# A minibinder on an exposed strand of stage III sporulation protein AH

The target is stage III sporulation protein AH from Eubacteriales, possibly a single domain of it, and the binder has 94 residues. All structures and outcomes here are computed, so they are plausible predictions that no experiment has checked.

Target sequence: MFIRTNPKGEVYRDLIDLAFEICDTFILVVRNDISTTENVDYVLEKLNPSLKEVKKQFQWASIIVCSDISASVYYYHTDDNAKKILKESANSLHQWVQPNLPEDLSFIKNNELWLSNTAHEYESYILTDDSEEILKIWNIKGLDIQFS

Starting binder sequence: DSSMPAEVYLRKKINGNIYKIKVFFTKKGDEWTPEAYFYFRGKLSDDDYDELLDDLLDEVDDSDLSDDDKEDLKDLLVEMIEKFKERADERFSQ

A model of the two together, with the target as the first chain:
């Protein structure tokens, strides 16, 4: 499922709620070749109680980087602390880009990518064939999705 | 010292999936340094990689760069496609 327009405001918050209901993990990325503001450090500090692990990776969301500079990928529990911080830190899904925010907020269910959000390219996909999940996604008012 | 970065951009639909490739070449001293970003949603065959490489090489050939720079950048694109294949195989080998 392709998300055609940037989920914003209540649409963004409702999508975060659903992703936290379905998924067990989300990621945020710090691309080490791109600058960051102090707000990136602030957001990561607020999320630290929910942190699972940090890995250096050349891939996340729908991107592979072919250079010598890896990114730091932060894996988080989809817990109530994290949900609050994600809703407070941004007002839209594609807002998750450096330098002001960590990059490419994406969601994982059972080690499989559920929401691929390559926010720095304005490209987001929900990767599910579960009919109950599809119905819940359809019921998010204002979410602009191409189902094909 | 005044050379601009060279950029190659490719967007292609393969088996219903959109693939985007951005390659940035920056000259450091007398050598080009590449950075490539591959945006994808599915697994590619070897034939698909060959087609992507051919398209990227054509973009370099169509540029305003010198013949020497074109040859250098094309050699770098061959290396970058092989690196992309390796990293994609690690990701989709599960």
């Amino acid at each position: 499922m392709f998300i055609r327009t940037n989920p914003k405001g209540e649409v963004y918050r409702d999508l975060i709620d659903l992703a936290f209901e379905i998924c067990d993990t989300f990621i945020l990325v710090v691309r080490n070749d791109i600058s960051t503001t102090e707000n990136v450090d602030y957001v990561l500090e607020k999320l630290n109680p929910s942190l699972k692990e940090v890995k250096k990776q050349f891939q996340w969301a729908s991107i592979i980087v072919c250079s010598d500079i890896s990114a730091s990928v932060y894996y988080y529990h989809t817990d109530d602390n994290a949900k609050k911080i994600l809703k407070e830190s941004a007002n839209s899904l594609h807002q998750w880009v450096q330098p002001n925010l960590p990059e490419d907020l994406s969601f994982i269910k059972n080690n499989e990518l559920w929401l691929s959000n390559t926010a720095h390219e304005y490209e987001s996909y929900i990767l599910t064939d579960d009919s109950e999940e599809i119905l819940k996604i359809w019921n998010i008012k204002g979410l602009d999705i191409q189902f094909s | 010292d005044s050379s601009m970065p060279a950029e190659v951009y490719l967007r292609k639909k393969i088996n219903g999936n959109i693939y985007k490739i951005k390659v940035f070449f920056t000259k450091k001293g007398d050598e080009w340094t590449p950075e490539a970003y591959f945006y994808f949603r599915g697994k590619l065959s070897d034939d698909d990689y060959d087609e992507l490489l051919d398209d990227l090489l054509d973009e370099v050939d169509d540029s305003d760069l010198s013949d020497d720079d074109k040859e250098d950048l094309k050699d770098l694109l061959v290396e970058m496609i092989e690196k992309f294949k390796e990293r994609a195989d690690e990701r989709f080998s599960q």

The binder lays its third strand alongside a target strand. Binder A36, F38 and F40 form backbone hydrogen bonds with target C66, I64 and S62, respectively, while binder Y37 and Y39 rest against target I63. From the second strand, binder K20 forms salt bridges with target E121 and E123, and binder K22 with target E121. The binder's second helix covers target I64 and C66 and reaches the loop around target Q59 through its R87 and R91.

Each round makes substitutions in the template, the best binder so far, and is compared with it. Residues not labelled as the target's belong to the binder.

## Round 1: E to R at position 35, A to S at 36, Y to E at 37, Y to F at 39

With these third-strand substitutions, the binder is predicted to hold the target more loosely. R35 removes a like-charge approach to target D33, and S36 keeps its backbone pairing. E37 gains a salt bridge with target R31, but gives up packing on target V65 and sits near the negative target E121. F39 lacks the hydroxyl that bonded to target H120. These costs may outweigh the gains, and the template stays.

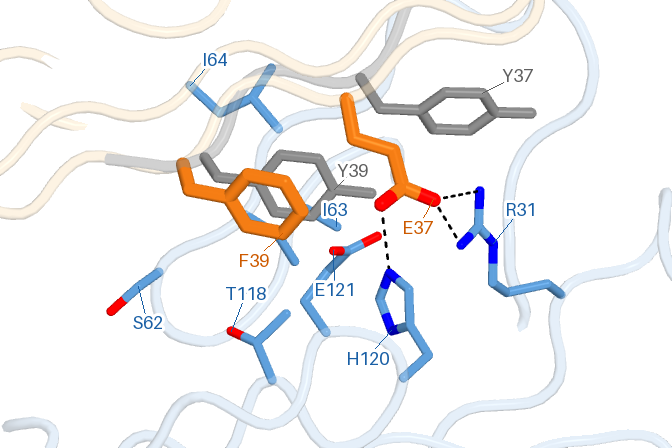
Y to E at position 37 and Y to F at 39 near target R31, I63, H120 and E121, with old side chains gray, new ones orange and target residues blue. Dashes in these pictures mark polar contacts in a single prediction; the text goes by what most predictions agree on, which may be fewer bonds.

## Round 2: K to R at position 20, R to Y at 91

This pair is predicted to help binding. R20 preserves the salt bridges with target E121 and E123. In the second helix, Y91 keeps the contact with target Q59 and the hydrogen bond to the backbone of target A61, and adds packing on target W60. A ring that can also donate a hydrogen bond plausibly suits this loop, though neither substitution is tested alone. Both enter the template.

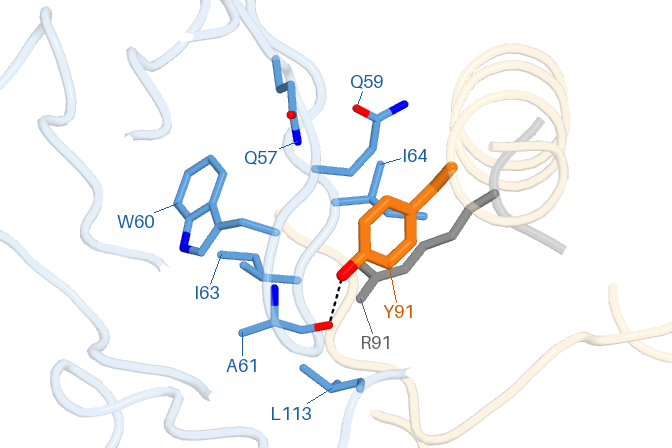
R to Y at position 91, beside target Q59, W60 and A61.

## Round 3: F to L at position 38

Adding this substitution is expected to make binding tighter. Leucine, like phenylalanine, pairs its backbone with target I64 and packs against that side chain. The unchanged contacts do not explain the gain, although a smaller, branched group may fit more comfortably there. L38 is carried forward.

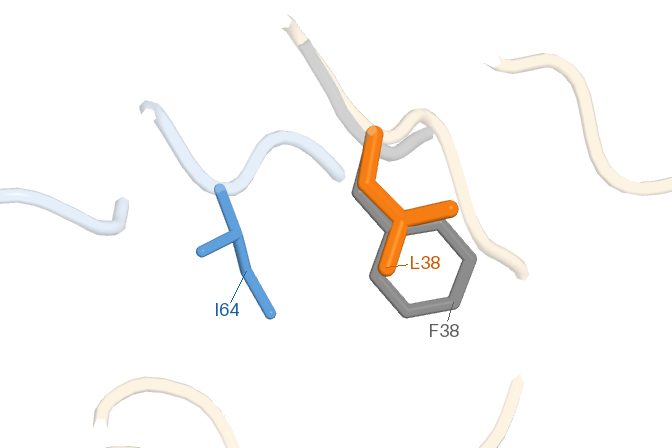
F to L at position 38, beside target I64.

## Round 4: Y to M at position 39, R to W at 87

For this variant, the modelled interface binds far worse, and the binder finds no reliable placement. Y39 had covered target I63, T118 and E121, while R87 had hydrogen-bonded to the backbone of target Q59, V65 and S67. Tryptophan is unlikely to reproduce that network, but either substitution could be responsible. Neither is kept.

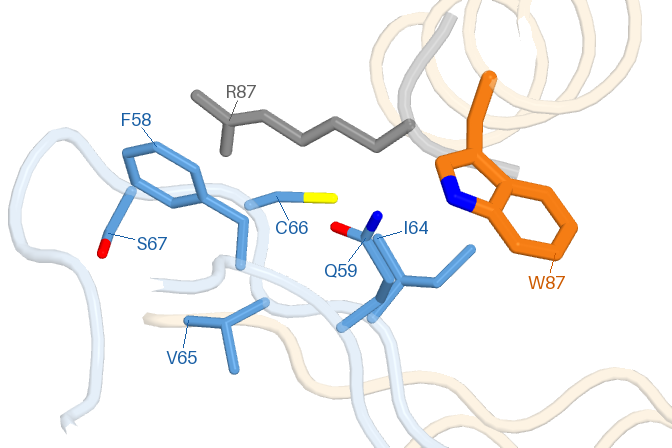
R to W at position 87, with target F58, Q59, V65 and S67.

## Round 5: K to V at position 13, R to K at 20, P to I at 34, Y to K at 91

The binder is now predicted to bind the target less readily. Positions 13 and 34 have little or no contact, and K20 retains the salt bridges. K91 loses the tyrosine's hold on target Q59, W60 and A61, and only grazes target K55. The pose shifts, bringing F92 onto target Y75, I108 and L113. Losing the loop anchor is a likely cause, and the template stands.

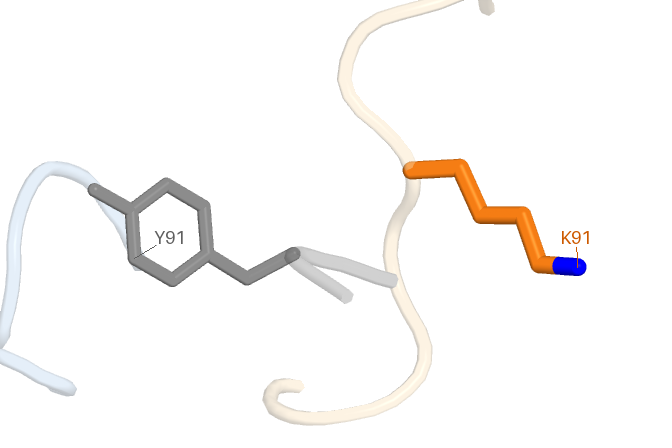
Y to K at position 91, with the old binder laid onto the new pose and no target residue close enough to draw.

## Round 6: L to R at position 38

With this substitution, the binder is predicted to hold the target much more loosely. The backbone of R38 pairs with target S62 instead of target I64, and A36 loses its pairing with target C66. A long, charged side chain seems poorly accommodated against the hydrophobic target I64, so the strand slips out of register. L38 stays.

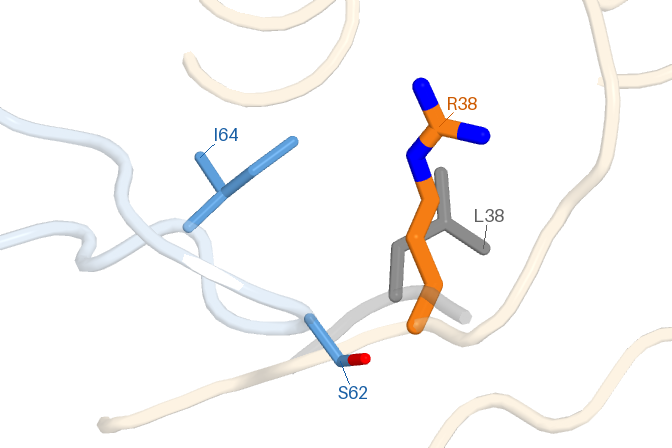
L to R at position 38 near target S62 and I64, with the old binder laid onto the new pose.

## Round 7: K to Y at position 22, F to Q at 40, F to Y at 84, Y to R at 91

These substitutions are predicted to hurt binding severely, leaving no trustworthy pose. They remove the charge that paired with target E121, the ring at position 40 covering target S62 to I64, and the ring against target W60. They also add a hydroxyl where F84 met target I64 to C66. The effects cannot be separated, and all are dropped.

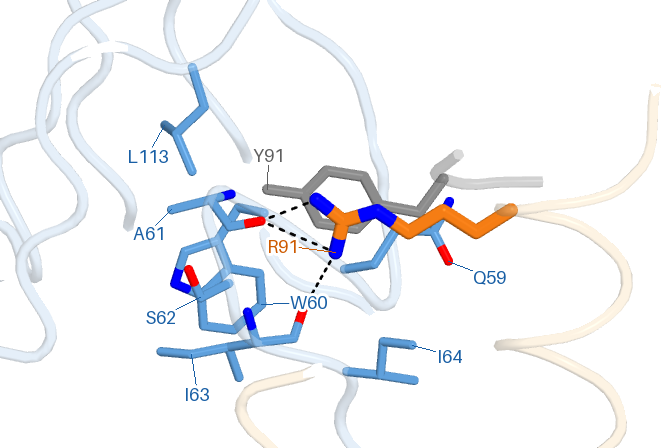
Y to R at position 91, with target Q59, W60 and A61.

## Round 8: F to Q at position 40, Y to E at 91

Adding this pair is expected to make binding much weaker. In the loop after the third strand, Q40 keeps the backbone bond to target S62 but loses the packing on target S62, I63 and I64. E91 makes no lasting contact, and R87 lets go of target Q59. Backbone pairing apparently cannot make up for losing both rings. The template is unchanged.

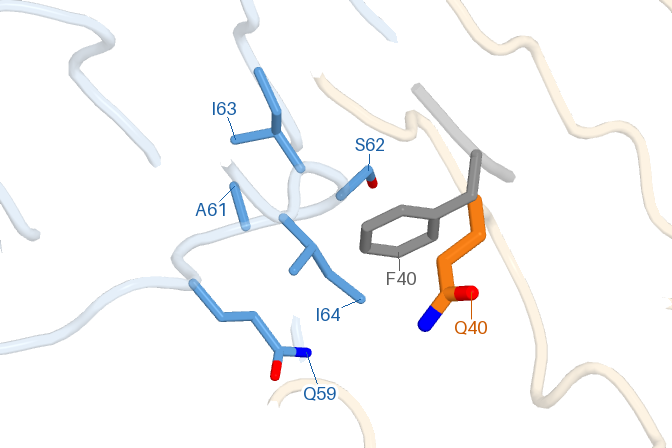
F to Q at position 40, beside target S62, I63 and I64.

## Round 9: L to F at position 38, Y to F at 39

For this variant, the modelled interface binds worse. F38 contacts target I64 as leucine did, and F39 keeps the tyrosine's packing while adding target E123. Elsewhere, R20 loses its salt bridge with target E121. Reversing the gain of round 3 could be enough to explain the result, leaving the role of the missing hydroxyl uncertain. Neither substitution is kept.

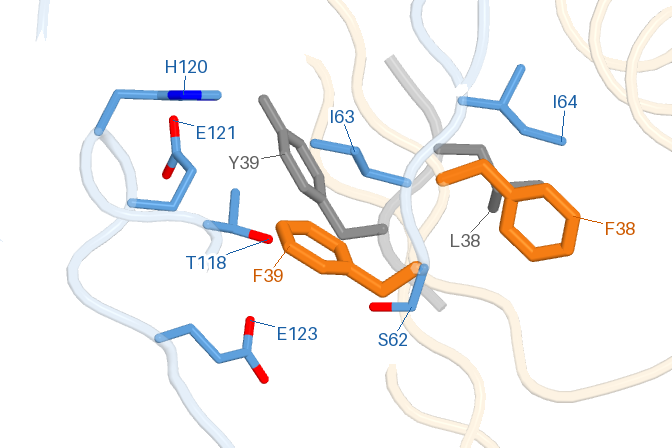
L to F at position 38 and Y to F at 39, with target I63, I64, T118 and E121.

## Round 10: R to M at position 87

The binder is now predicted to bind the target far less readily. Methionine packs on target F58 and I64, but the hydrogen bonds to the backbone of target Q59, V65 and S67 disappear. Nearby, L38 loses its packing on target I64. This isolated substitution suggests that arginine's guanidinium group, which can donate hydrogen bonds in several directions, matters more than hydrophobic bulk here. R87 stays.

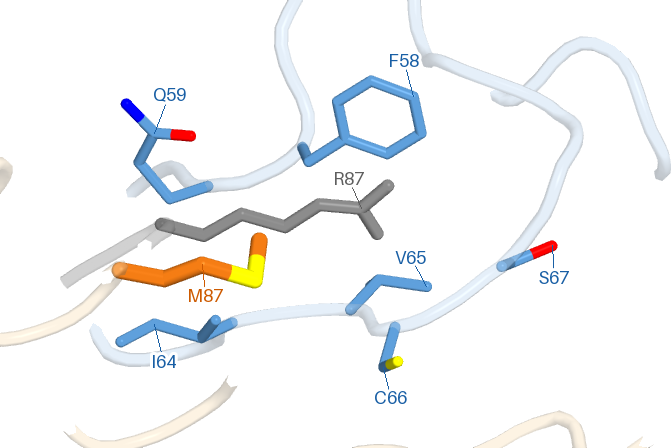
R to M at position 87, with target F58, Q59, I64, V65 and S67.

## Round 11: N to E at position 17, K to R at 43, E to D at 51, S to L at 63

With these substitutions, the binder is predicted to hold the target more tightly. They lie in its second strand, first helix and loops, and none touches the target consistently before or after. F84 even loses its packing on target V65. The contacts do not explain the gain, which may arise within the binder's own fold. All four enter the template.

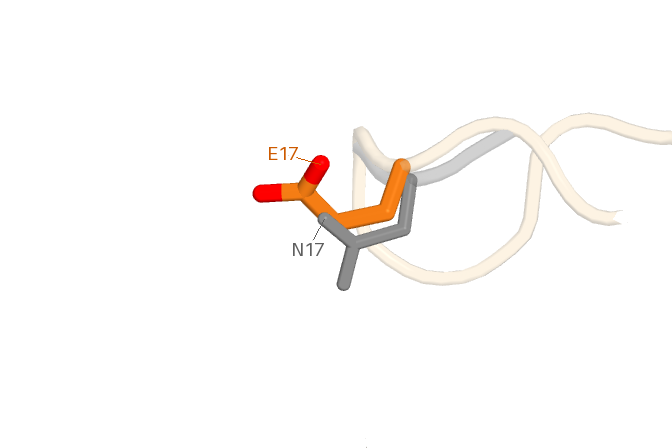
N to E at position 17, with no target residue close enough to draw.

## Round 12: L to M at position 38, R to A at 41

This pair is predicted to hurt binding. M38 keeps the backbone pairing with target I64 but no longer packs against it, and A41 is too short to reach target Y125, on which the arginine rested. Either loss of packing could account for the result. The template stands.

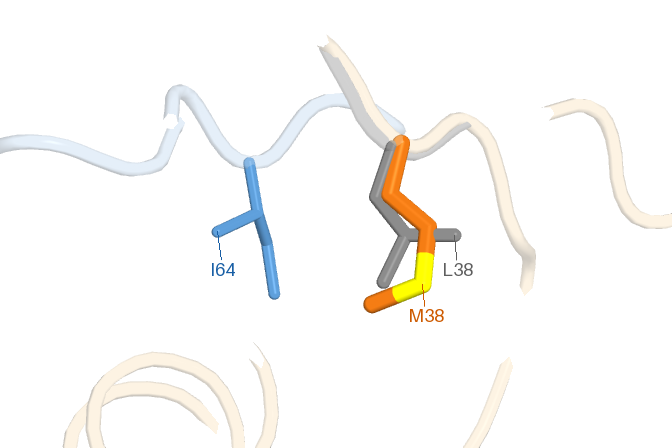
L to M at position 38, beside target I64.

## Round 13: A to L at position 36, R to L at 87

Adding these substitutions is expected to make binding much weaker. L36 preserves the backbone bond to target C66. L87 packs on target F58, I64 and C66 but, like methionine, cannot replace arginine's hydrogen bonds. That resemblance points to position 87, although crowding at position 36 is not excluded. Both are dropped.

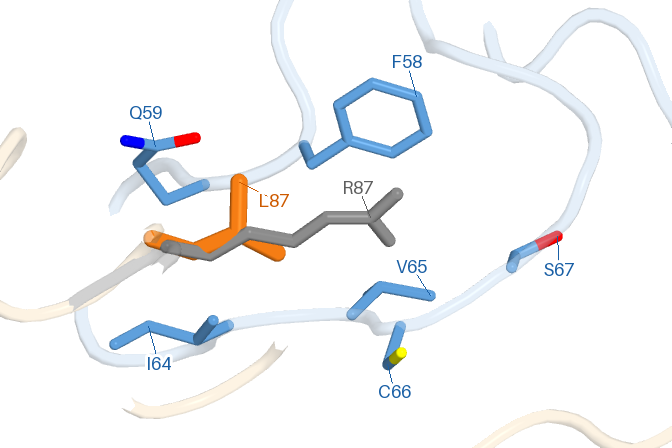
R to L at position 87, with target F58, I64 and C66.

## Round 14: R to A at position 20, F to E at 40, R to Q at 41, Q to H at 94

For this variant, the modelled interface binds far worse. A20 forfeits the salt bridges with target E121 and E123, and E40 keeps only its backbone bond to target S62. Q41 moves from target Y125 to target L127, while position 94 stays out of contact. A new salt bridge between E35 and target R31 apparently cannot offset the lost charge pairing and packing. The template is unchanged.

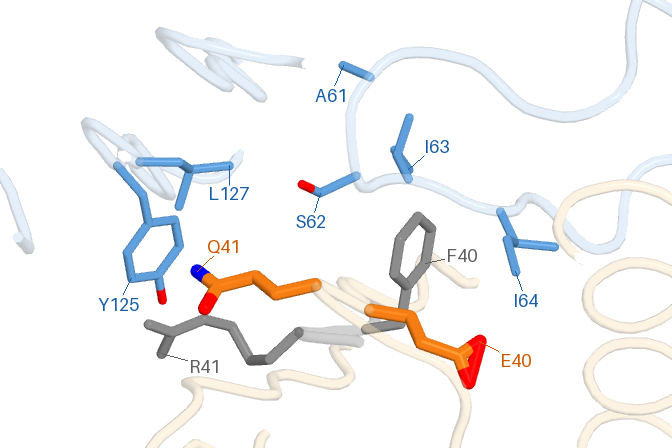
F to E at position 40 and R to Q at 41, with target S62, I63, I64, Y125 and L127.

## Round 15: K to Y at position 22, R to K at 87

The binder is now predicted to bind the target far less readily. Y22 only brushes target E121, where lysine formed a salt bridge. K87 packs on target F58, I64 and C66 without making arginine's hydrogen bonds. Positive charge alone therefore seems insufficient at position 87, though position 22 may share the cost. Neither substitution is kept.

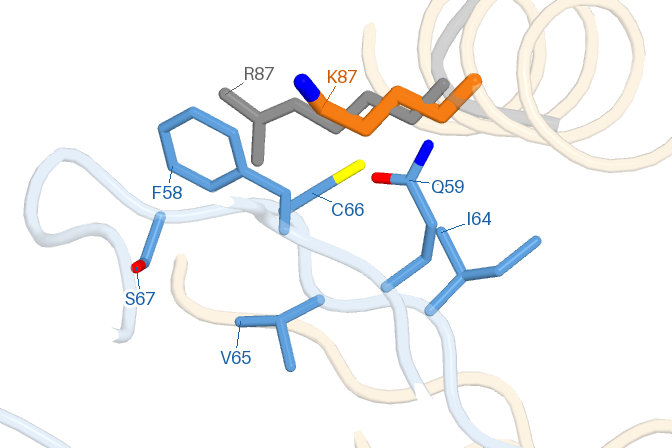
R to K at position 87, with target F58, I64, C66 and S67.

## Round 16: L to F at position 38, Y to F at 39, F to Y at 84, A to R at 88

With these substitutions, the binder is predicted to hold the target much more loosely, and no dependable pose emerges. The first two were already unfavorable in round 9. The others add a hydroxyl and a bulky charged group where F84 packed on target I64 and A88 just reached it, which may further disturb this hydrophobic patch. The template stays.

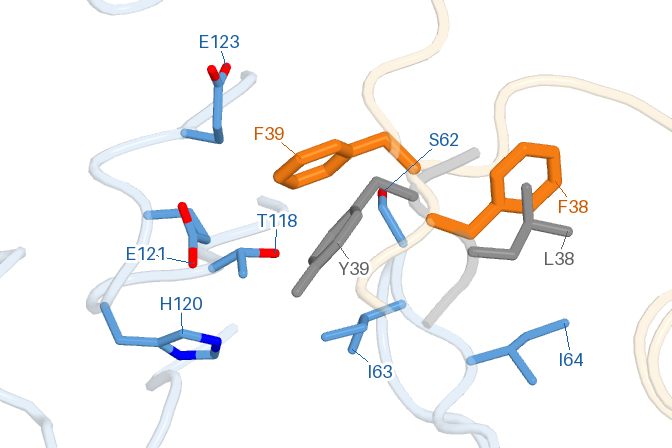
L to F at position 38 and Y to F at 39, with target I63, I64, T118 and H120.

## Round 17: Y to N at position 19, P to L at 34

This pair is predicted to help binding. Position 19, in the second strand, makes no lasting contact, and position 34 only skims target C66 with either residue. E90 loses a hydrogen bond to target Q59, so the contacts offer no explanation. Replacing proline might let the third strand form more regularly. Both substitutions are carried forward.

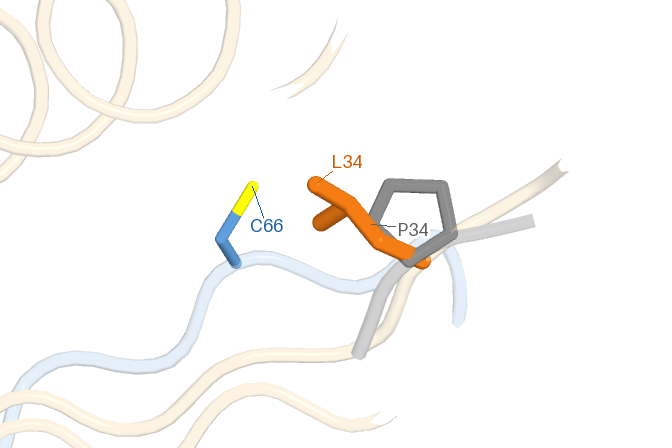
P to L at position 34, near target C66.

## Round 18: S to N at position 3, A to G at 36, F to M at 84, A to M at 88

Adding these substitutions is expected to leave binding about the same. Position 3 makes no steady contact, and G36 keeps the backbone bond to target C66. M84 still packs on target C66 but leaves target I64 and V65, while M88 now covers target I64. The methionines may share the work of the phenylalanine. The template is retained.

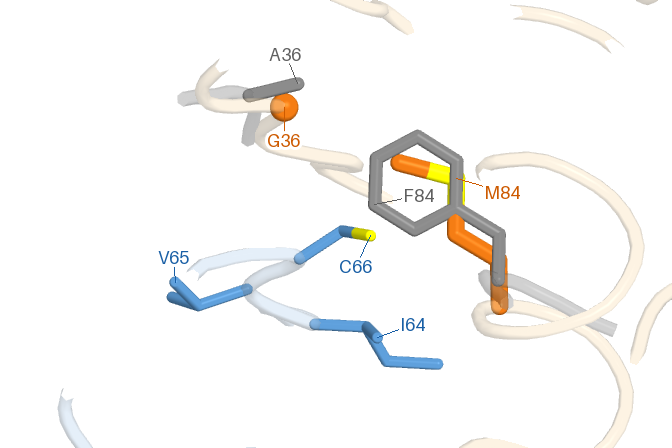
A to G at position 36 and F to M at 84, with target I64, V65 and C66.

## The final design

The best design is the template from round 17, predicted to bind far better than the start, with a confidently modelled interface. It carries the substitutions of rounds 2, 3, 11 and 17.

Final binder sequence: DSSMPAEVYLRKKINGEINRIKVFFTKKGDEWTLEAYLYFRGRLSDDDYDDLLDDLLDEVDDLDLSDDDKEDLKDLLVEMIEKFKERADEYFSQ

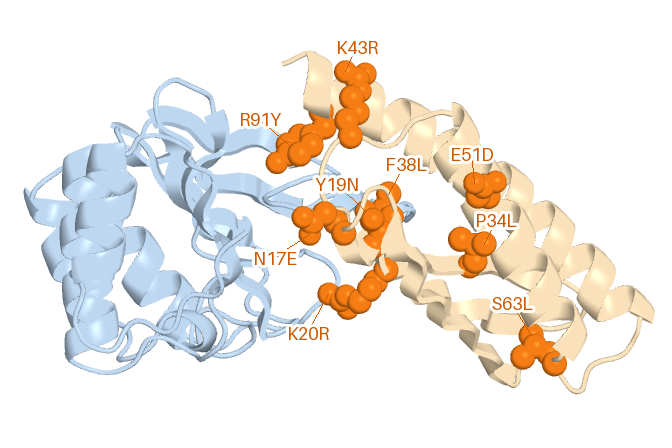
The final complex, with the target pale blue, the binder pale orange and side chains that differ from the start shown as orange spheres.

## What this target wants from a binder

The predictions favor a strand whose positions 36, 38 and 40 pair with the backbone of target C66, I64 and S62, supported by hydrophobic packing. Leucine is preferred at position 38, where phenylalanine does worse and arginine breaks the register. Phenylalanine at 40 and tyrosines at 37 and 39 cover the surrounding surface, although their replacements were tested only in combination.

From the helix, the predictions favor arginine at 87 to bond with the target's backbone, tyrosine at 91 against target Q59 to A61, and nonpolar cover for target I64 and C66 from position 84 or its neighbor 88. They also favor positive side chains at 20 and 22, facing the acidic patch of target E121 and E123.

The changes to avoid, on these predictions, are replacing R87, even with lysine, placing charged or polar groups against target I64, and trading the rings at 40 and 91 for polar side chains. Positions with little or no target contact can also improve predicted binding, for reasons the interface does not reveal.